Shaping a minibinder against ribosomal protein bS6

The binder covers a surface of small ribosomal subunit protein bS6 from Acinetobacter baylyi made of strands, adjoining loops and a helix. Hydrophobic side chains lie there among charged ones. All structures here are computed, and every change in binding is a prediction, not a measurement.

Target sequence: MRHYEIVLLVHPDQSDQVVGMVERYISQIKEADGQIHRLEDWGRRQLAYPINKIHKAHYILMNVECGQTTLDELEELFRYNDAIIRNIIIRREHAITEESLLAKSAEEKRARKAQREEAQQIQDSAEA

Starting binder, 90 residues: GSDKKKTAKELLEQMEEVLEQMKEVEKNGFNDKEFIALSELFEKVQNSFWDLLRSIRSDEISEEIIDKLLKRTYQLMAIQWKLVDKYEEQ

Each design edits the current lead, initially this binder, and is compared with it.

The first design combines p.Glu63Asp and p.Asp85Tyr in the binder's third helix. On this prediction, they would make binding weaker. The shorter Asp63 keeps the salt bridge to target Arg92 but loses packing against Arg92 and His94. Tyr85 forfeits the salt bridge to target Lys109. Either loss could be responsible.

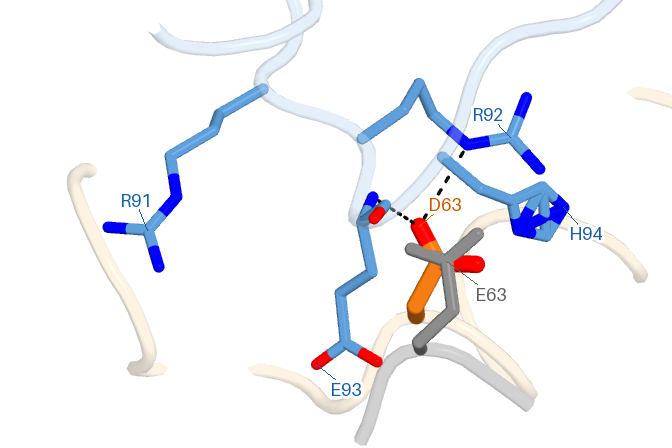
The p.Glu63Asp edit beside target Arg92, Glu93 and His94, with old side chains gray, new ones orange and target residues blue. Throughout, dashed lines are the polar contacts of just the one model drawn; the description keeps to bonds found in a majority of the models.

With p.Phe42Met, p.Glu63Asn and p.Tyr74Trp, predicted affinity decreases sharply. Met42, in the second helix, loses contact with target Ala48, and neutral Asn63 cannot form the salt bridge to target Arg92. Trp74 still packs against target Trp42 and Leu102 but lacks tyrosine's hydrogen bond to Glu5.

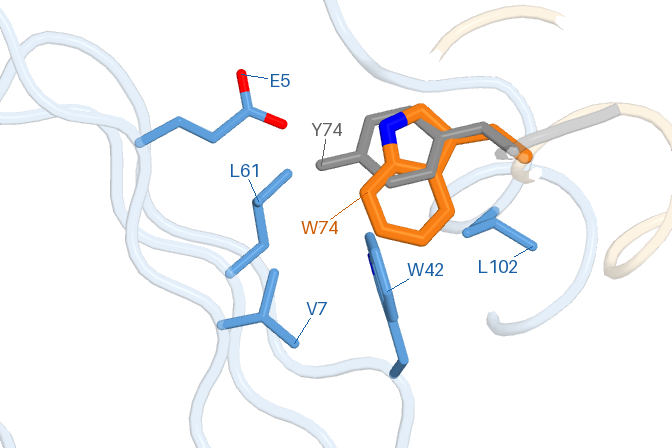
The p.Tyr74Trp edit with target Glu5, Val7, Trp42 and Leu102.

The edits p.Ala78Tyr and p.Trp81Phe leave the binder's modelled binding about the same. Tyr78 reaches Leu101 and Ser105 on the target's helix. The smaller Phe81 retains target Arg45, Tyr59 and Leu102 but loses Trp42. Gain and loss may cancel, or both may be small.

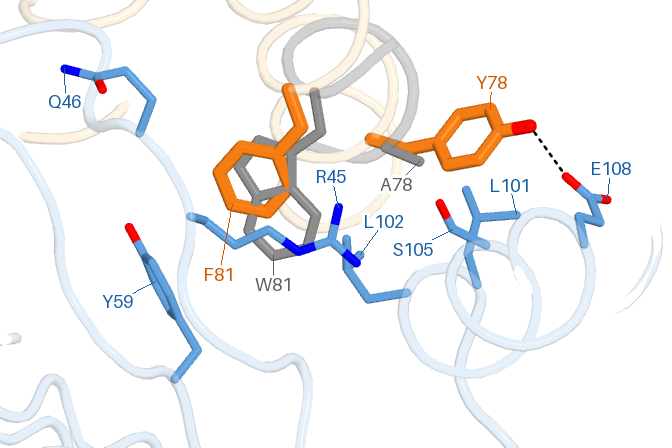
The p.Trp81Phe and p.Ala78Tyr edits with target Arg45, Tyr59, Leu101 and Ser105.

Next, p.Leu70Ile and p.Gln75Asn would make little difference to predicted binding. Ile70 still lies against target Ile90 and Arg92, and Asn75 against target Leu101. Both edits preserve the side chain's character, which probably explains the tolerance.

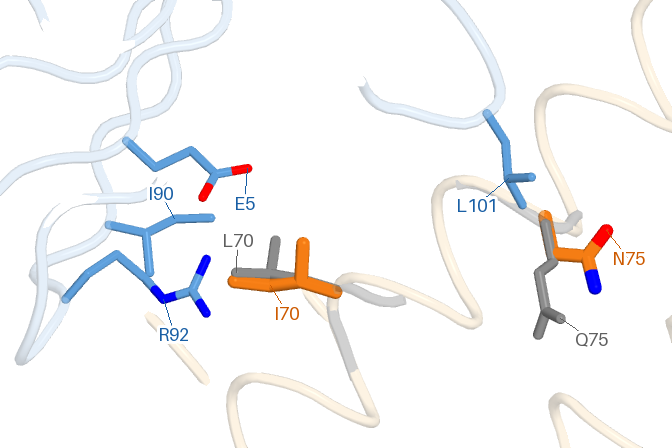
The p.Leu70Ile and p.Gln75Asn edits with target Ile90, Arg92 and Leu101.

For the variant with p.Phe42Tyr, p.Tyr74Phe and p.Met77Leu, computed affinity decreases. Tyr42 keeps target Ala48. Phe74 loses the hydrogen bond to target Glu5 while adding packing against Leu61 and Ser100. Branched Leu77 loses target Trp42, which the flexible methionine reaches. The separate costs are unresolved.

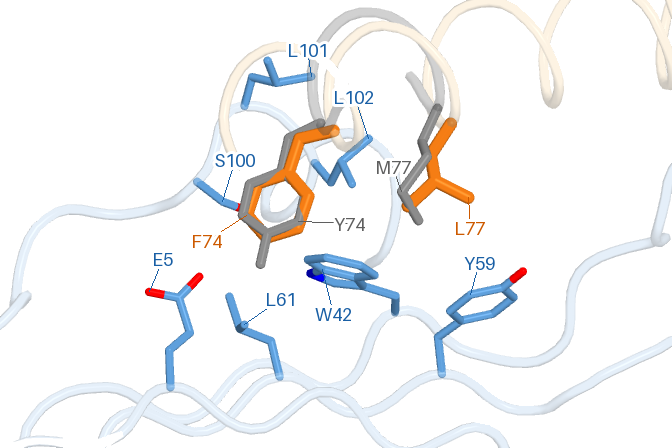
The p.Tyr74Phe and p.Met77Leu edits with target Glu5, Trp42, Tyr59 and Leu61.

Together, p.Ser58Trp and p.Leu70Arg are expected to make the binder bind worse. Trp58, in a loop, trades a hydrogen bond to target Arg91 for packing. Arg70 gains a salt bridge to target Glu5 but brings positive charge near Arg38 and Arg92, and repulsion may outweigh that gain.

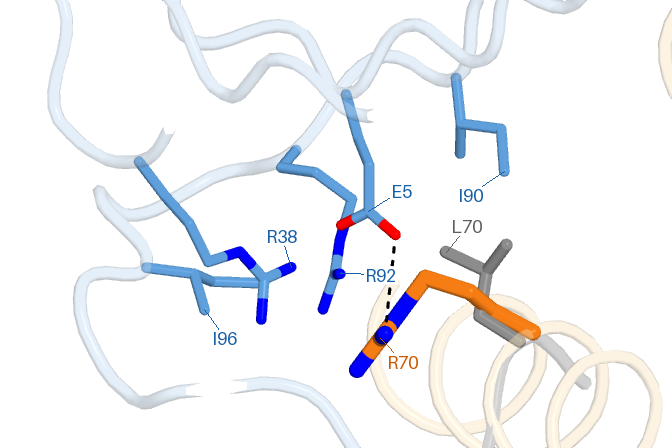
The p.Leu70Arg edit among target Glu5, Arg38, Ile90 and Arg92.

On the prediction for p.Glu63Tyr with p.Tyr74Leu, binding would be far weaker. No reliable placement of the binder emerges, so new contacts cannot be read. The edits remove the acid that pairs with target Arg92 and the ring against target Trp42, plausibly weakening both sites at once.

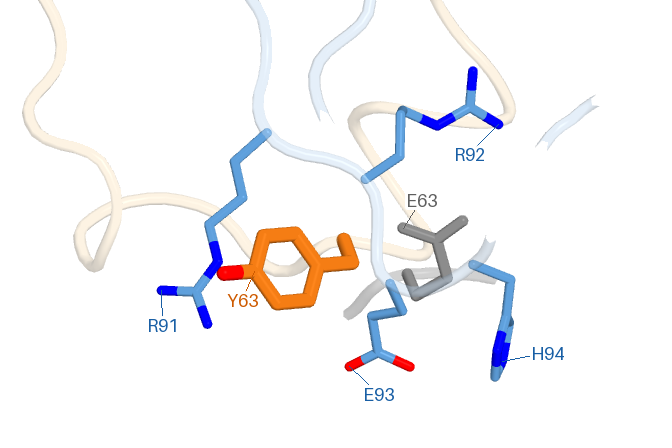
The p.Glu63Tyr edit with target Arg91, Arg92, Glu93 and His94.

In the p.Trp81Asp and p.Asp85Gln variant, predicted affinity is roughly maintained. Asp81 exchanges broad aromatic packing for a salt bridge to target Arg45. Gln85 exchanges the salt bridge to target Lys109 for a hydrogen bond to Arg112. These new polar contacts may compensate for what is lost.

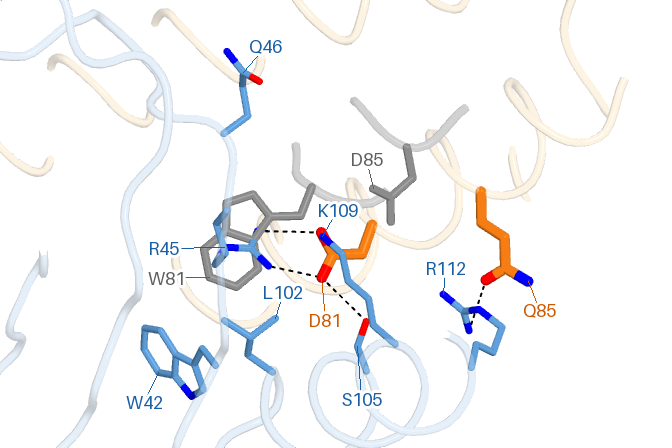
The p.Trp81Asp and p.Asp85Gln edits with target Arg45, Lys109 and Arg112.

Combining p.Ile66Glu, p.Ala78Ser and p.Asp85Ser makes modelled binding much worse, and the binder's position becomes uncertain. In the current lead, Ile66 and Ala78 only graze the target, while Asp85 pairs with target Lys109. Replacing hydrophobic Ile66 with a charge might disturb the binder's own packing, but the contacts cannot settle this.

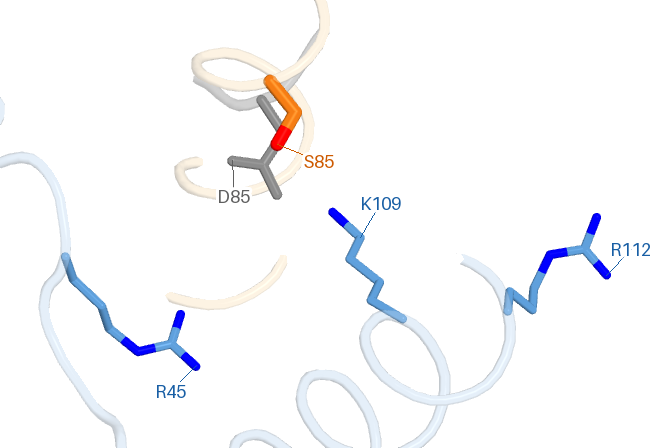
The p.Asp85Ser edit with target Arg45, Lys109 and Arg112.

The pair p.Met77Leu and p.Trp81Ile would make predicted binding far weaker. Leu77 keeps target Trp42 and Tyr59 but loses Leu102, and Ile81 retains only target Arg45. Binder Tyr74 also loses target Leu102. The hydrophobic patch is probably left poorly covered, without a compensating salt bridge.

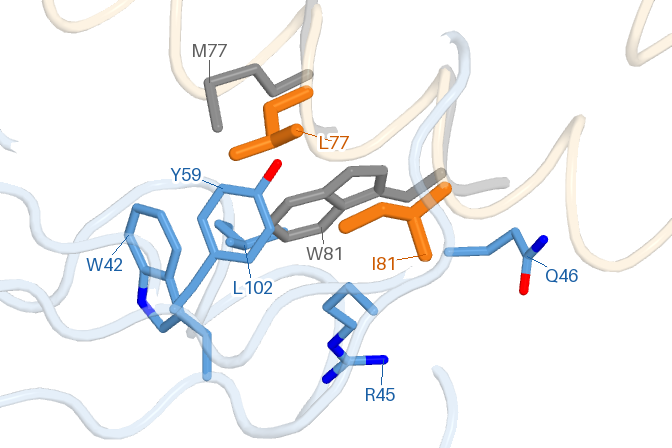
The p.Trp81Ile and p.Met77Leu edits with target Trp42, Arg45, Tyr59 and Leu102.

With p.Ile56Ala, p.Arg72Thr and p.Trp81Phe, computed affinity stays about level. Binder positions 56 and 72 make no lasting target contact before or after. Phe81 again holds target Arg45, Tyr59 and Leu102, suggesting that the smaller ring suffices.

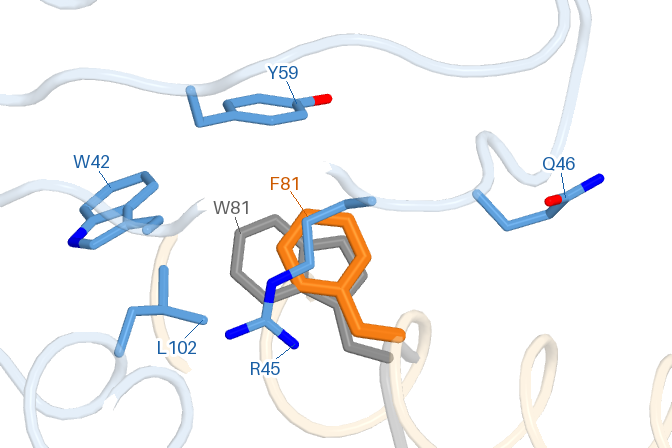
The p.Trp81Phe edit with target Trp42, Arg45, Tyr59 and Leu102.

The edits p.Ser39Phe, p.Trp50Met and p.Ile66Tyr are expected to make the binder bind much worse. Phe39 gains packing on target Gln46 and Tyr66 on target Ile90, while Met50 keeps target Ile88. However, binder Glu63 loses its salt bridge to target Arg92 and its hydrogen bond to the Glu93 backbone. The added bulk may disturb the fit.

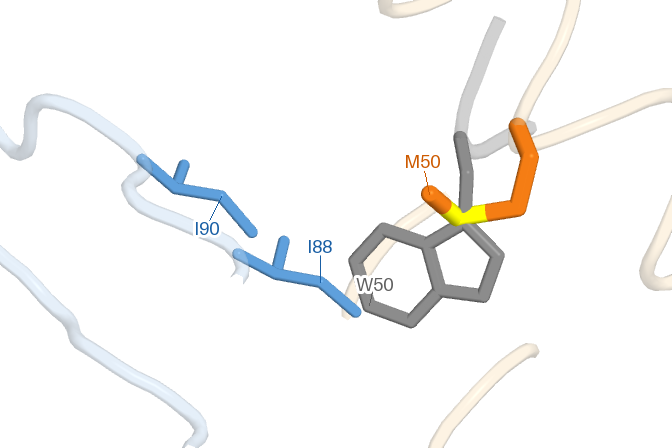
The p.Trp50Met edit with target Ile88 and Ile90.

On this prediction, p.Gln46Asp, p.Ser58Pro and p.Ala78Tyr would make binding stronger. Binder position 46, previously without a stable contact, now forms a salt bridge to target Arg86 and a hydrogen bond to Tyr49. Pro58 gives up the hydrogen bond to target Arg91, while Tyr78 packs against target Leu101, Leu102 and Ser105. Asp46 is a plausible contributor, though no edit is isolated. All three carry forward into the new lead.

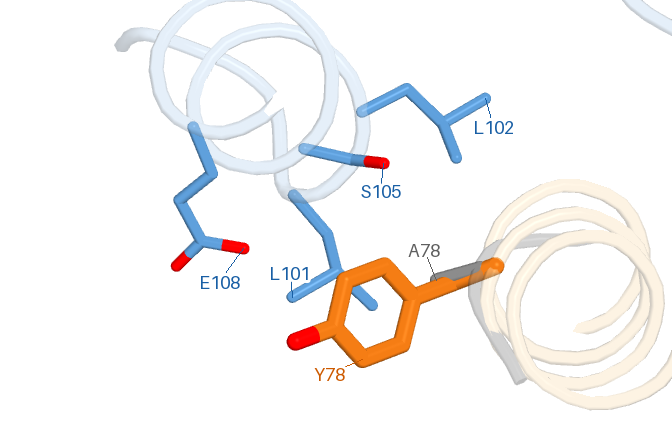
The p.Ala78Tyr edit with target Leu101, Leu102 and Ser105.

For p.Phe42Leu, p.Glu43Ile and p.Tyr74Thr together, predicted affinity decreases greatly. Leu42 loses target Tyr49, although Ile43 still touches it. Small Thr74 keeps only target Leu102, abandoning Glu5, Val7 and Trp42. Losing aromatic bulk is a likely cost.

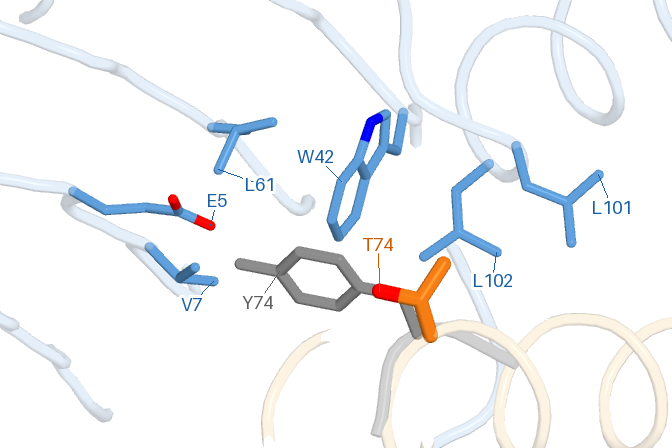
The p.Tyr74Thr edit with target Glu5, Val7, Trp42 and Leu102.

The edits p.Asp67Gly, p.Leu70Met and p.Tyr74Phe leave modelled binding much as it is. Gly67 loses a salt bridge to target Arg92, and Met70 only brushes the target. Phe74 loses the hydrogen bond to target Glu5 but packs against Trp42, Leu61, Ser100 and Leu102. Neither polar contact appears essential in this setting.

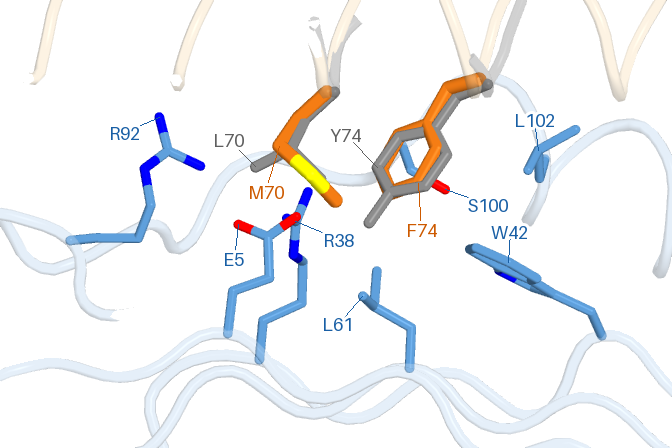
The p.Tyr74Phe and p.Leu70Met edits with target Glu5, Trp42, Leu61 and Arg92.

Introducing p.Arg54Lys and p.Trp81Phe would make predicted binding stronger. Binder Arg54 sits near the like charge of target Arg86. Lys54, though also positive, instead hydrogen bonds to the backbone of target Asn87 and packs against Ile88. Phe81 makes its familiar contacts and accompanies no clear gain in earlier designs, so Lys54 is the likelier contributor. Both edits join the current lead.

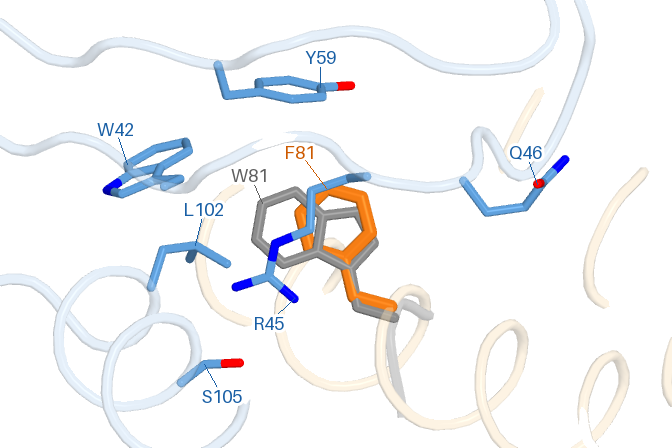
The p.Trp81Phe edit with target Trp42, Arg45, Tyr59 and Leu102.

In the p.Leu70Glu and p.Phe81Met variant, computed affinity decreases. Met81 retains the ring's partners and adds target Trp42, but Glu70 loses firm packing against target Ile90 and Arg92. The binder shifts, and its Asn47 loses hydrogen bonds to target Tyr49 and Arg86. A charge may be poorly suited beside target Ile90.

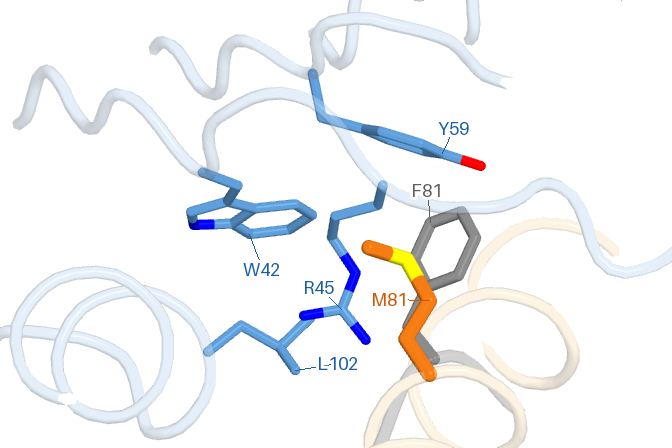
The p.Phe81Met edit with target Trp42, Arg45, Tyr59 and Leu102, the old binder laid onto the new pose.

The best design therefore carries p.Gln46Asp, p.Arg54Lys, p.Ser58Pro, p.Ala78Tyr and p.Trp81Phe. It is predicted to bind better than the starting binder, with a confidently modelled interface.

Final sequence: GSDKKKTAKELLEQMEEVLEQMKEVEKNGFNDKEFIALSELFEKVDNSFWDLLKSIRPDEISEEIIDKLLKRTYQLMYIQFKLVDKYEEQ

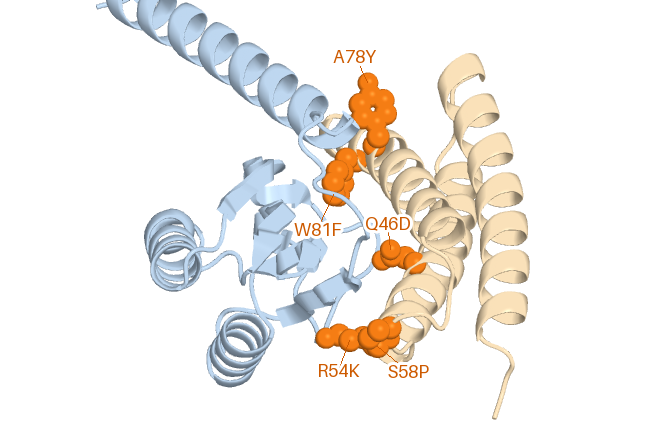
The whole final complex, target pale blue and binder pale orange, with side chains that differ from the start as orange spheres.

The predictions favor hydrophobic cover for target Trp42, Tyr59 and Leu102, supplied by tyrosine or phenylalanine at binder position 74, methionine at 77 and phenylalanine at 81. Position 81 can also accept an acid facing target Arg45. Binder Tyr78 extends the cover along the target's helix, while Trp50, Leu53 and an uncharged, hydrophobic residue at 70 cover target Ile88 and Ile90. Around this packing, the favored binder places Glu63 against target Arg92, Asp46 against target Arg86 and Lys54 against the target's Asn87 backbone, with Phe42 and Asn47 meeting target Tyr49.

The predictions disfavor designs that replace binder Glu63 or Ile66, put a charge at 70, use leucine at 77 or remove the ring at 74. Since these edits all come with others, each preference remains an inference.